# Redesigning a nanobody against a DUF6848 protein

The starting design is a 121-residue nanobody (VHH) that sits against a largely helical, acidic stretch of its target, a DUF6848 domain-containing protein from Eubacteriales. None of the binders here has been made or assayed; all structures and outcomes are computed.

Target sequence: MEENRDNSTPKAAADAALTEEQRIKAKYSGEKVYKIAMTLHPDDETEVPVRYFFKRPGNPSYNRYVKTASKDMTGALKTFMFDAVIEESKAQLESDLEEYPALAISVGEKLLSMMGFTDLSNLKKL

Starting binder sequence: QVQLQESGGGVVGPGGSLRLACAFSGRTFSSYIMAWFRQTPGEERDFVAAISRSGRLGSYGDFVEGRFTITRDNAKNTVNLQMNFLKPEDTADYYCAAGRQSIEPSEEQYWGQGTQVTVSS

Predicted complex (target, then binder):
Amino acid sequence: MEENRDNSTPKAAADAALTEEQRIKAKYSGEKVYKIAMTLHPDDETEVPVRYFFKRPGNPSYNRYVKTASKDMTGALKTFMFDAVIEESKAQLESDLEEYPALAISVGEKLLSMMGFTDLSNLKKL
Amino acid sequence: QVQLQESGGGVVGPGGSLRLACAFSGRTFSSYIMAWFRQTPGEERDFVAAISRSGRLGSYGDFVEGRFTITRDNAKNTVNLQMNFLKPEDTADYYCAAGRQSIEPSEEQYWGQGTQVTVSS
């Protein structure tokens, strides 16, 4: 029950309740929700772990990305991400994009791979 | 060390309003995502609202249905939840939470003690 009653030591929510990931799994059990997690290295001494939860992107969001990306790739990726991000992750994603703009590329490309986009393309000379 | 103190809970009738506040101290407030969760006995904590570090974007759980507004004042180190059109279903303990990278146990994350909201029919 009680999880954060000891102010002398930060307490994780797991001591009294489900973790964020467990709550999200339970709340969205009838839907496919995906976690994208990575560790950013802004310099050789700093690690910044980041984590966001997304629904599978829909075809309309993908089609909008394709139509707009040639004009503004970063803007198109941000729109694509915010179409799919769950409400619980929106504030974190917005905040992290303000500090680390390249997350639009890193996270957005991972979401694109869910639509069948792949990093591996082979061209063989015959 | 981050400390969070909620206030503003109470008893109201259906359709009433309350304004919750959360005072933040111990670290640089503008570096934290702020959120509200609620919990009824025997249930898990449920997401109510979160607000970005700058205050530019707020997000809400589906049950909010446009009735609540989260705001923050980075000069005063406070986050507020304005709750309008309250329903008996909104009866719960409301918790303020703060996190730098995420609101979850494996990250640097802090919770307040909670403030009770009771909507009597």

Numbering runs sequentially along each chain and follows no antibody scheme. In the binder's CDR2 loop, R53 forms salt bridges with target D96 and E99, S54 hydrogen-bonds to target E98, and S52, L57 and S59 lie along target E87, K90 and E94. In CDR3, R100, Q101 and S102 make backbone hydrogen bonds to target Q92, while E107 pairs with target R51. I33 of CDR1 rests on target A91, Q92 and S95, and framework residues add further packing.

Each round makes one replacement in the incumbent, the best design so far.

## Round 1: E107→Y

As far as binding the target goes, E107→Y in CDR3 is predicted to be beneficial. The glutamate's salt bridge with target R51 disappears, the pose shifts, and the tyrosine finds no consistent partner. These contacts do not explain the gain. The variant becomes the incumbent, carrying Y107 forward.

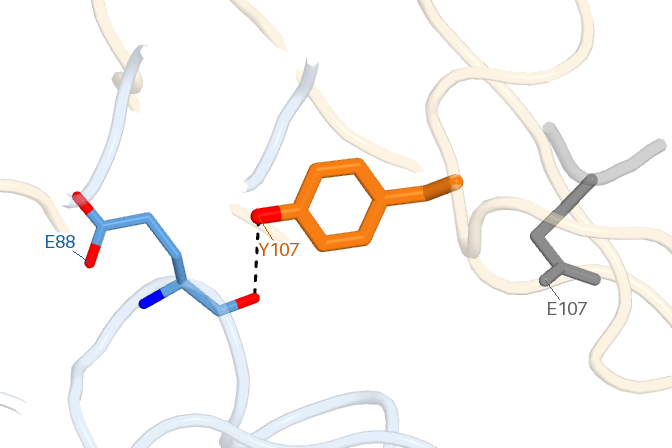
E107→Y near target E88, with the old binder laid onto the new pose, the old side chain gray, the new one orange and the target residue blue. The close-ups each come from a single predicted structure, whose polar contacts are dashed; the text counts only contacts that most of the models share.

## Round 2: S59→N

For S59→N in CDR2, the predicted direction of binding is sharply downward. Serine hydrogen-bonds to the backbone of target E87 and lies against target E87 and K90, whereas the asparagine variant cannot be placed reliably. A longer amide probably cannot reproduce the close fit of the hydroxyl. S59 stays.

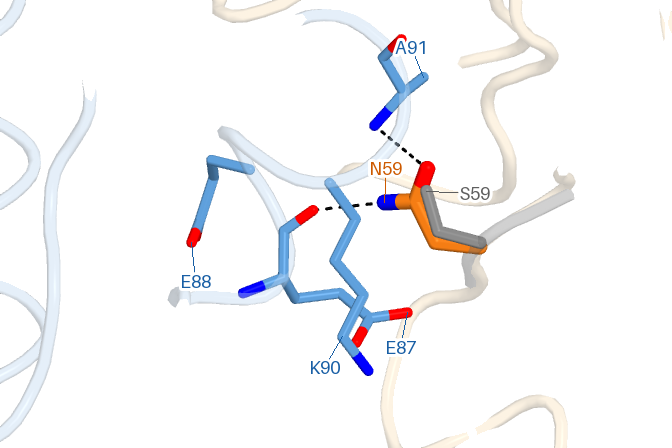
S59→N beside target E87, E88, K90 and A91.

## Round 3: S52→H

In modelled binding, the S52→H variant falls far short of the incumbent. This CDR2 serine nestles against target A91 and E94; with histidine, no dependable binding arrangement emerges. The ring may need more room than the target helix leaves, and the replacement is dropped.

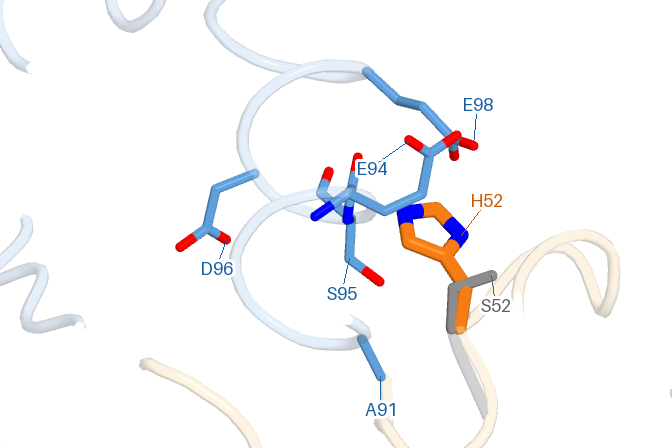
S52→H laid onto the earlier pose, with target A91, E94, S95, D96 and E98.

## Round 4: R56→Y

In the R56→Y variant, predicted recognition of the target is much poorer than in the incumbent. The CDR2 arginine forms salt bridges with target E94 and E98. Tyrosine only grazes E94, and the binder shifts. Losing a positive charge beside these carboxylates is the likely cost, and R56 is kept.

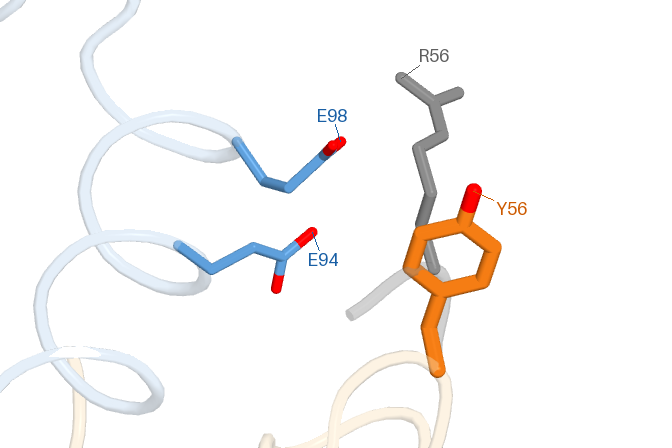
R56→Y beside target E94 and E98.

## Round 5: Q101→F

Applied to the incumbent, Q101→F in CDR3 is predicted to disfavor binding strongly. Glutamine lies against target P49, V50 and Q92. In the altered pose, phenylalanine instead meets target D96 and E99, and binder R53 loses its salt bridge with D96. A nonpolar ring seems a poor partner for this acidic patch. The incumbent stands.

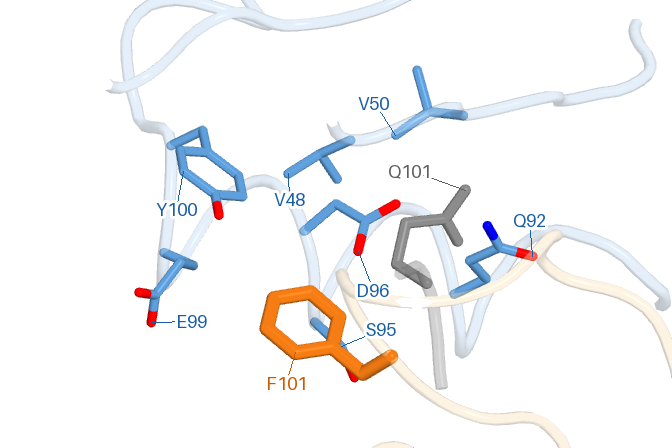
Q101→F among target V48, V50, Q92, S95, D96, E99 and Y100.

## Round 6: R56→D

Swap in R56→D and the nanobody is expected to end up a far weaker binder. Arginine's salt bridges to target E94 and E98 have no counterpart, as the variant lacks a credible pose. Aspartate brings a negative charge to an already negative surface, so repulsion is a plausible cause. The replacement is discarded.

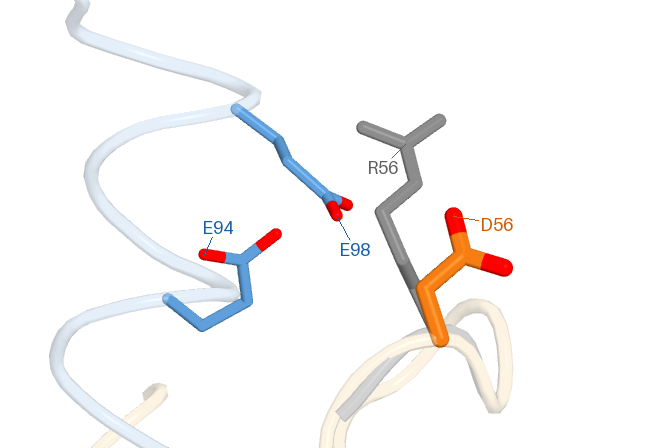
R56→D laid onto the earlier pose, with target E94 and E98.

## Round 7: R53→L

Where binding is concerned, R53→L in CDR2 is predicted to be highly detrimental. Arginine pairs with target D96 and E99, rests on target S95, and shares hydrogen bonds with that serine involving each residue's backbone. The leucine variant has no well-defined placement, presumably because a short, nonpolar side chain supplies neither the reach nor the charge. R53 remains.

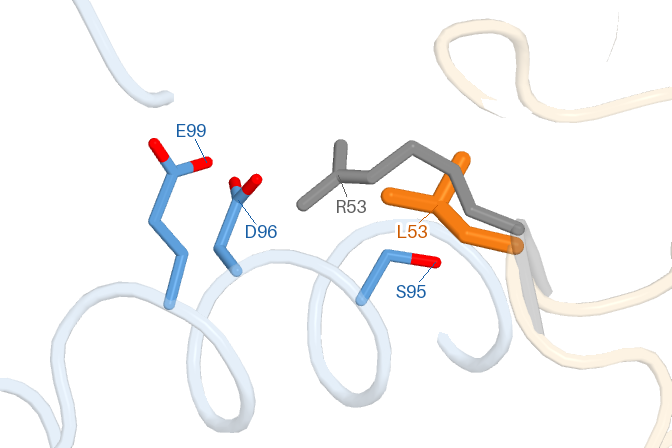
R53→L laid onto the earlier pose, with target S95, D96 and E99.

## Round 8: E108→F

With E108→F in CDR3, computed binding moves downward. Neither side chain holds a steady contact with the target, but the pose changes: binder E44 gains a salt bridge with target R23, while binder I33 leaves target S95. The effect appears indirect, and the contacts give no clear cause. The incumbent is unchanged.

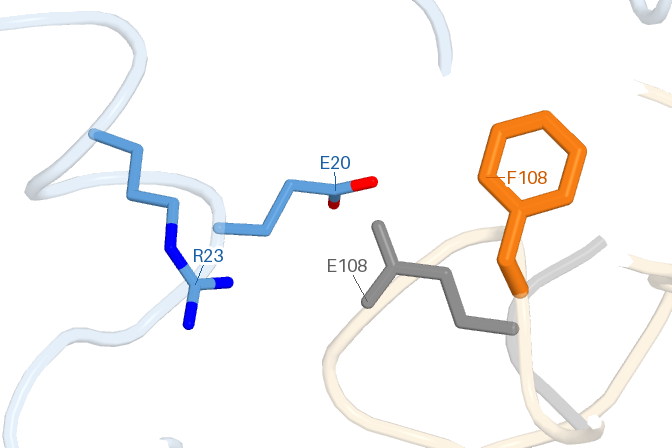
E108→F near target E20 and R23.

## Round 9: I51→W

The I51→W variant is predicted to underperform the incumbent by a wide margin. This CDR2 isoleucine only brushes target A91, yet tryptophan leaves the binder without a convincing pose. The bulky indole may disturb the loop that presents binder S52 and R53, so a residue with little direct contact could still matter. I51 is retained.

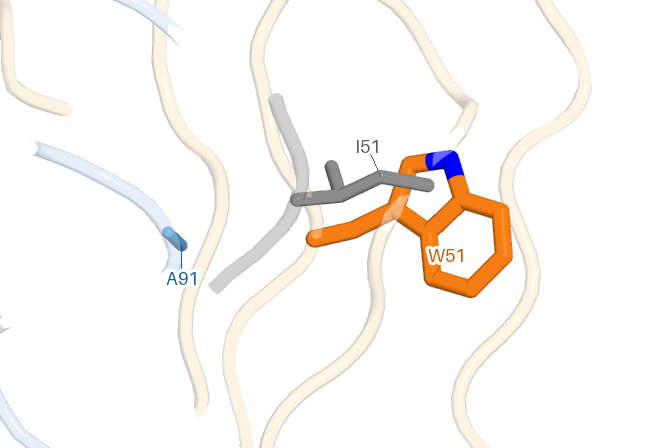
I51→W near target A91.

## Round 10: Q101→V

With Q101→V, modelled recognition of the target is far poorer than in the incumbent. Valine keeps none of glutamine's packing against target P49, V50 and Q92. The binder moves, and its R53 again loses the salt bridge with target D96. Since both a large and a small nonpolar residue fare badly, the polar amide probably matters. Q101 stays.

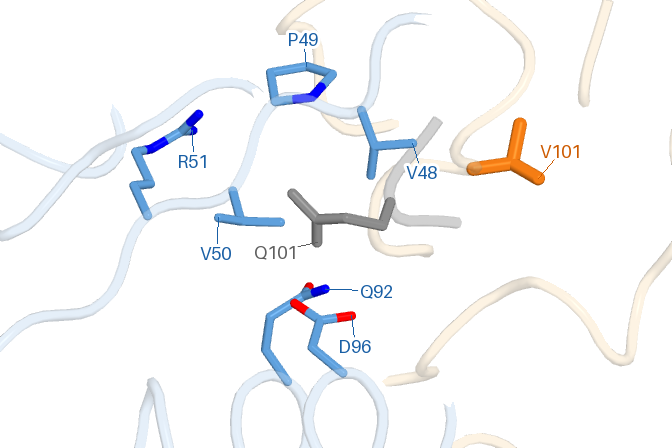
Q101→V among target V48, P49, V50, R51, Q92 and D96.

## Round 11: S52→Y

Introduced into the incumbent, S52→Y is computed to weigh heavily against binding. Serine fits against target A91 and E94, but the tyrosine variant settles into no reliable position. Keeping a hydroxyl is apparently of little use when it comes on a large ring. The replacement is set aside.

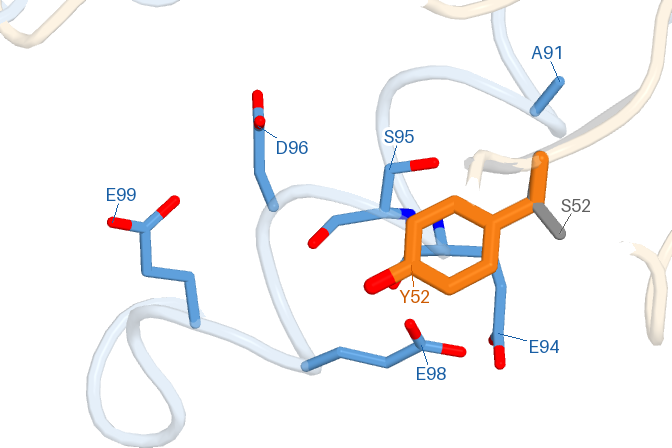
S52→Y laid onto the earlier pose, with target A91, E94, S95, D96, E98 and E99.

## Round 12: R53→M

Make the replacement R53→M and the predicted result is a much weaker binder. Where arginine engages target S95, D96 and E99, methionine yields no trustworthy complex. It is long and flexible but uncharged, which suggests that length alone is insufficient here. The incumbent keeps R53.

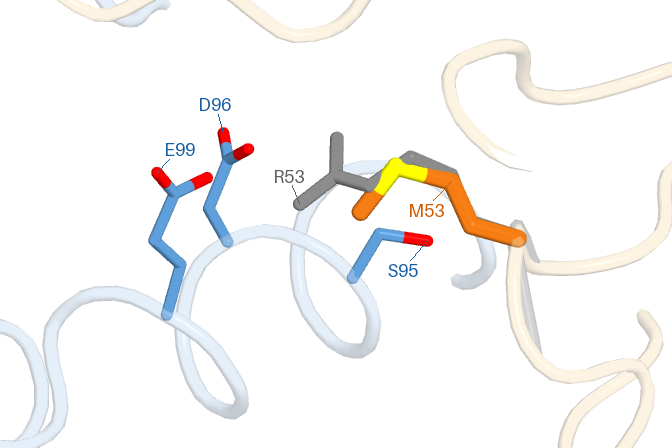
R53→M laid onto the earlier pose, with target S95, D96 and E99.

## Round 13: P105→W

For binding to the target, P105→W in CDR3 is expected to be detrimental. Both residues make only glancing contact with target R51, so direct interactions do not account for the decline. The pose does shift, perhaps because proline's rigid ring helps shape the loop. P105 is kept.

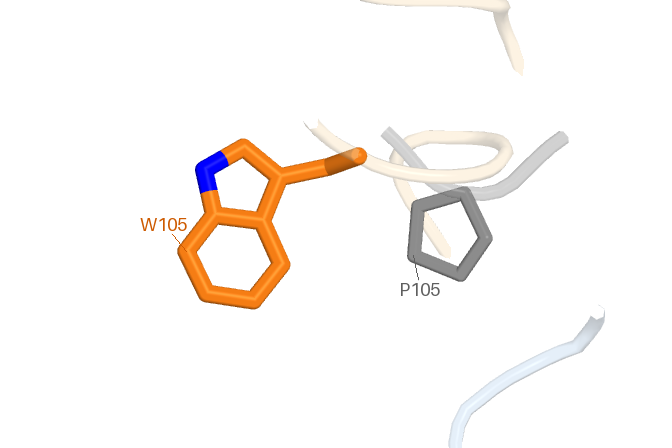
P105→W, with the old binder laid onto the new pose and no target residue close enough to draw.

## Round 14: S106→T

For S106→T in CDR3, predicted binding moves in neither direction to any clear degree. Serine skims target R51, while threonine has no lasting contact. The pose shifts and binder S52 loses its packing against target A91, apparently at little cost. The extra methyl group seems tolerated, but the incumbent stands.

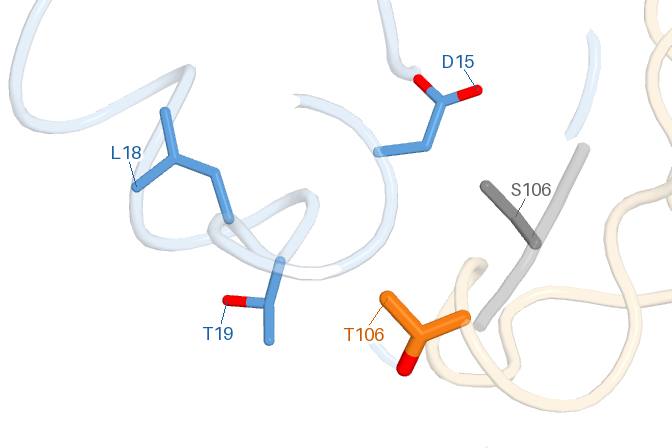
S106→T near target D15, L18 and T19, with the old binder laid onto the new pose.

## Round 15: R53→Y

The R53→Y variant's computed binding trails far behind the incumbent's. Arginine's network with target S95, D96 and E99 gives way to an uncertain placement. Tyrosine can donate a hydrogen bond but, like leucine and methionine, cannot form a salt bridge. Together these results point to a need for positive charge, and R53 stays.

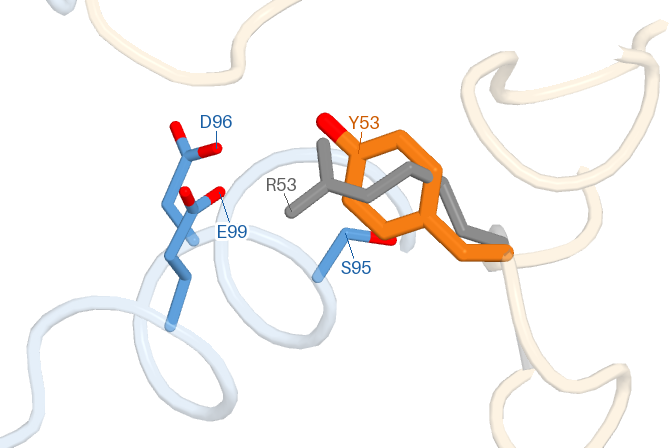
R53→Y laid onto the earlier pose, with target S95, D96 and E99.

## Round 16: S52→N

In the S52→N variant, recognition is predicted to be much poorer than in the incumbent. Serine's fit against target A91 and E94 is again replaced by an unresolved pose. Asparagine is polar and smaller than histidine or tyrosine, so even modest growth seems too much for this site. S52 remains.

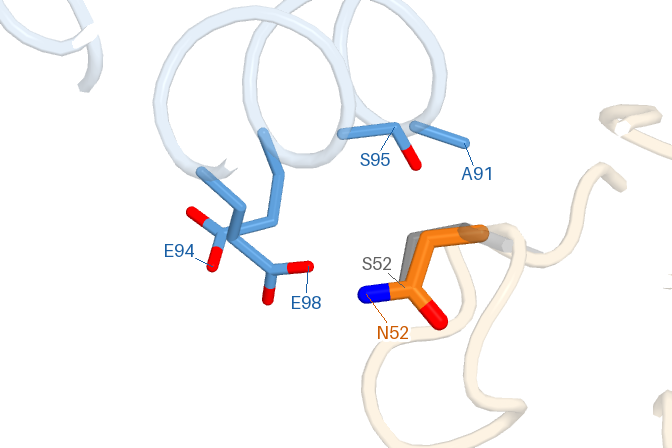
S52→N beside target A91, E94, S95 and E98.

## Round 17: E108→Q

Applied to the incumbent, E108→Q is predicted to favor binding. Glutamate has no stable partner, and glutamine only just reaches target N4, but the pose shifts. Binder E44 gains a salt bridge with target R23, and binder D62 takes over from binder D46 in pairing with target K27. Meanwhile, binder I33 leaves target A91 and S95, and binder R100 approaches the like-charged target R51.

Phenylalanine at this position also removes the charge and gains the E44 bridge, yet fares worse, so neither change alone explains the improvement. A neutral side chain that remains polar may suit the position better. This variant becomes the incumbent, carrying Y107 and Q108.

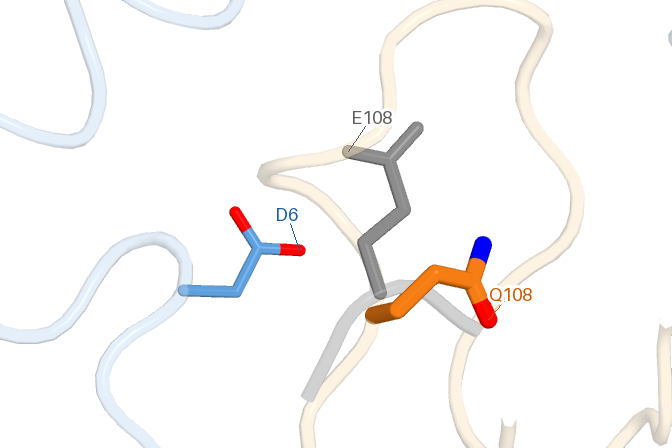
E108→Q near target D6, with the old binder laid onto the new pose.

## Round 18: R56→L

Swap in R56→L and the modelled binder ends up far weaker. Salt bridges with target E94 and E98 dwindle to faint contacts, and binder Q101 loses hydrogen bonds to target R51 and E87. Binder I33, L57 and S59 gain packing against target A91, F82 and K90, respectively, and binder R100 is no longer close to target R51, but these changes do not compensate. As with tyrosine and aspartate, the missing positive charge is the likely cause. R56 is kept.

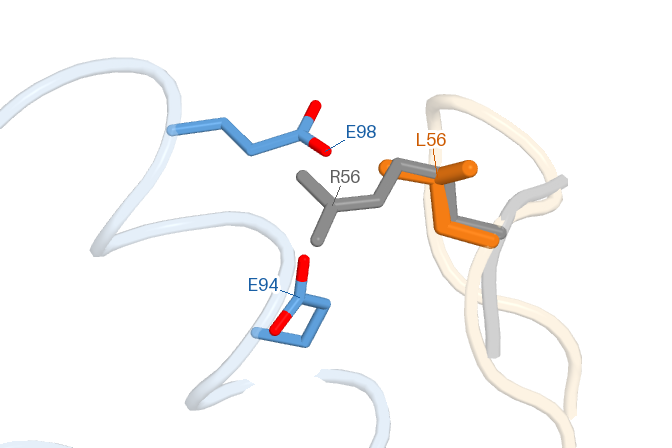
R56→L beside target E94 and E98.

## The resulting design

The best design overall combines E107→Y and E108→Q. It is predicted to bind far better than the starting design, with moderate confidence in the modelled interface.

Final binder sequence: QVQLQESGGGVVGPGGSLRLACAFSGRTFSSYIMAWFRQTPGEERDFVAAISRSGRLGSYGDFVEGRFTITRDNAKNTVNLQMNFLKPEDTADYYCAAGRQSIEPSYQQYWGQGTQVTVSS

In this complex, binder Y107, which had no consistent partner when introduced, lies against target A16, E20 and R51 and hydrogen-bonds to E20. Nearby, binder I103 rests on target R23, I24 and E88, and binder E104 forms a salt bridge with target R23.

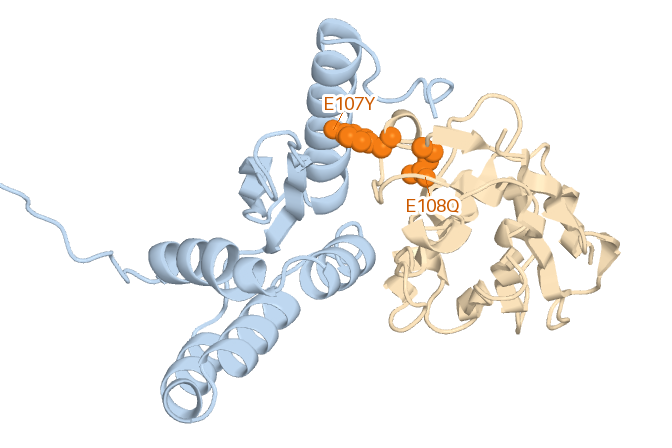
The whole final complex, with the target pale blue, the binder pale orange and the replaced side chains, Y107 and Q108, as orange spheres.

## What this target wants from a binder

The predictions favor a CDR2 that meets the target's acidic helix with arginines: binder R53 for target D96 and E99, and binder R56 for target E94 and E98. They favor small serines at binder positions 52 and 59, where the fit appears close. In CDR3 they favor glutamine at 101, which in the final model hydrogen-bonds to the target backbone at E87, E88, K90, A91 and Q92. Tyrosine at binder position 107 and glutamine at 108 are preferred over glutamates, though the reasons are less certain.

The predictions argue against removing or reversing the charge of those arginines, enlarging either serine, or making binder position 101 nonpolar. They also disfavor the bulky aromatic residues tried at binder positions 51, 105 and 108, even though these positions make little direct contact with the target.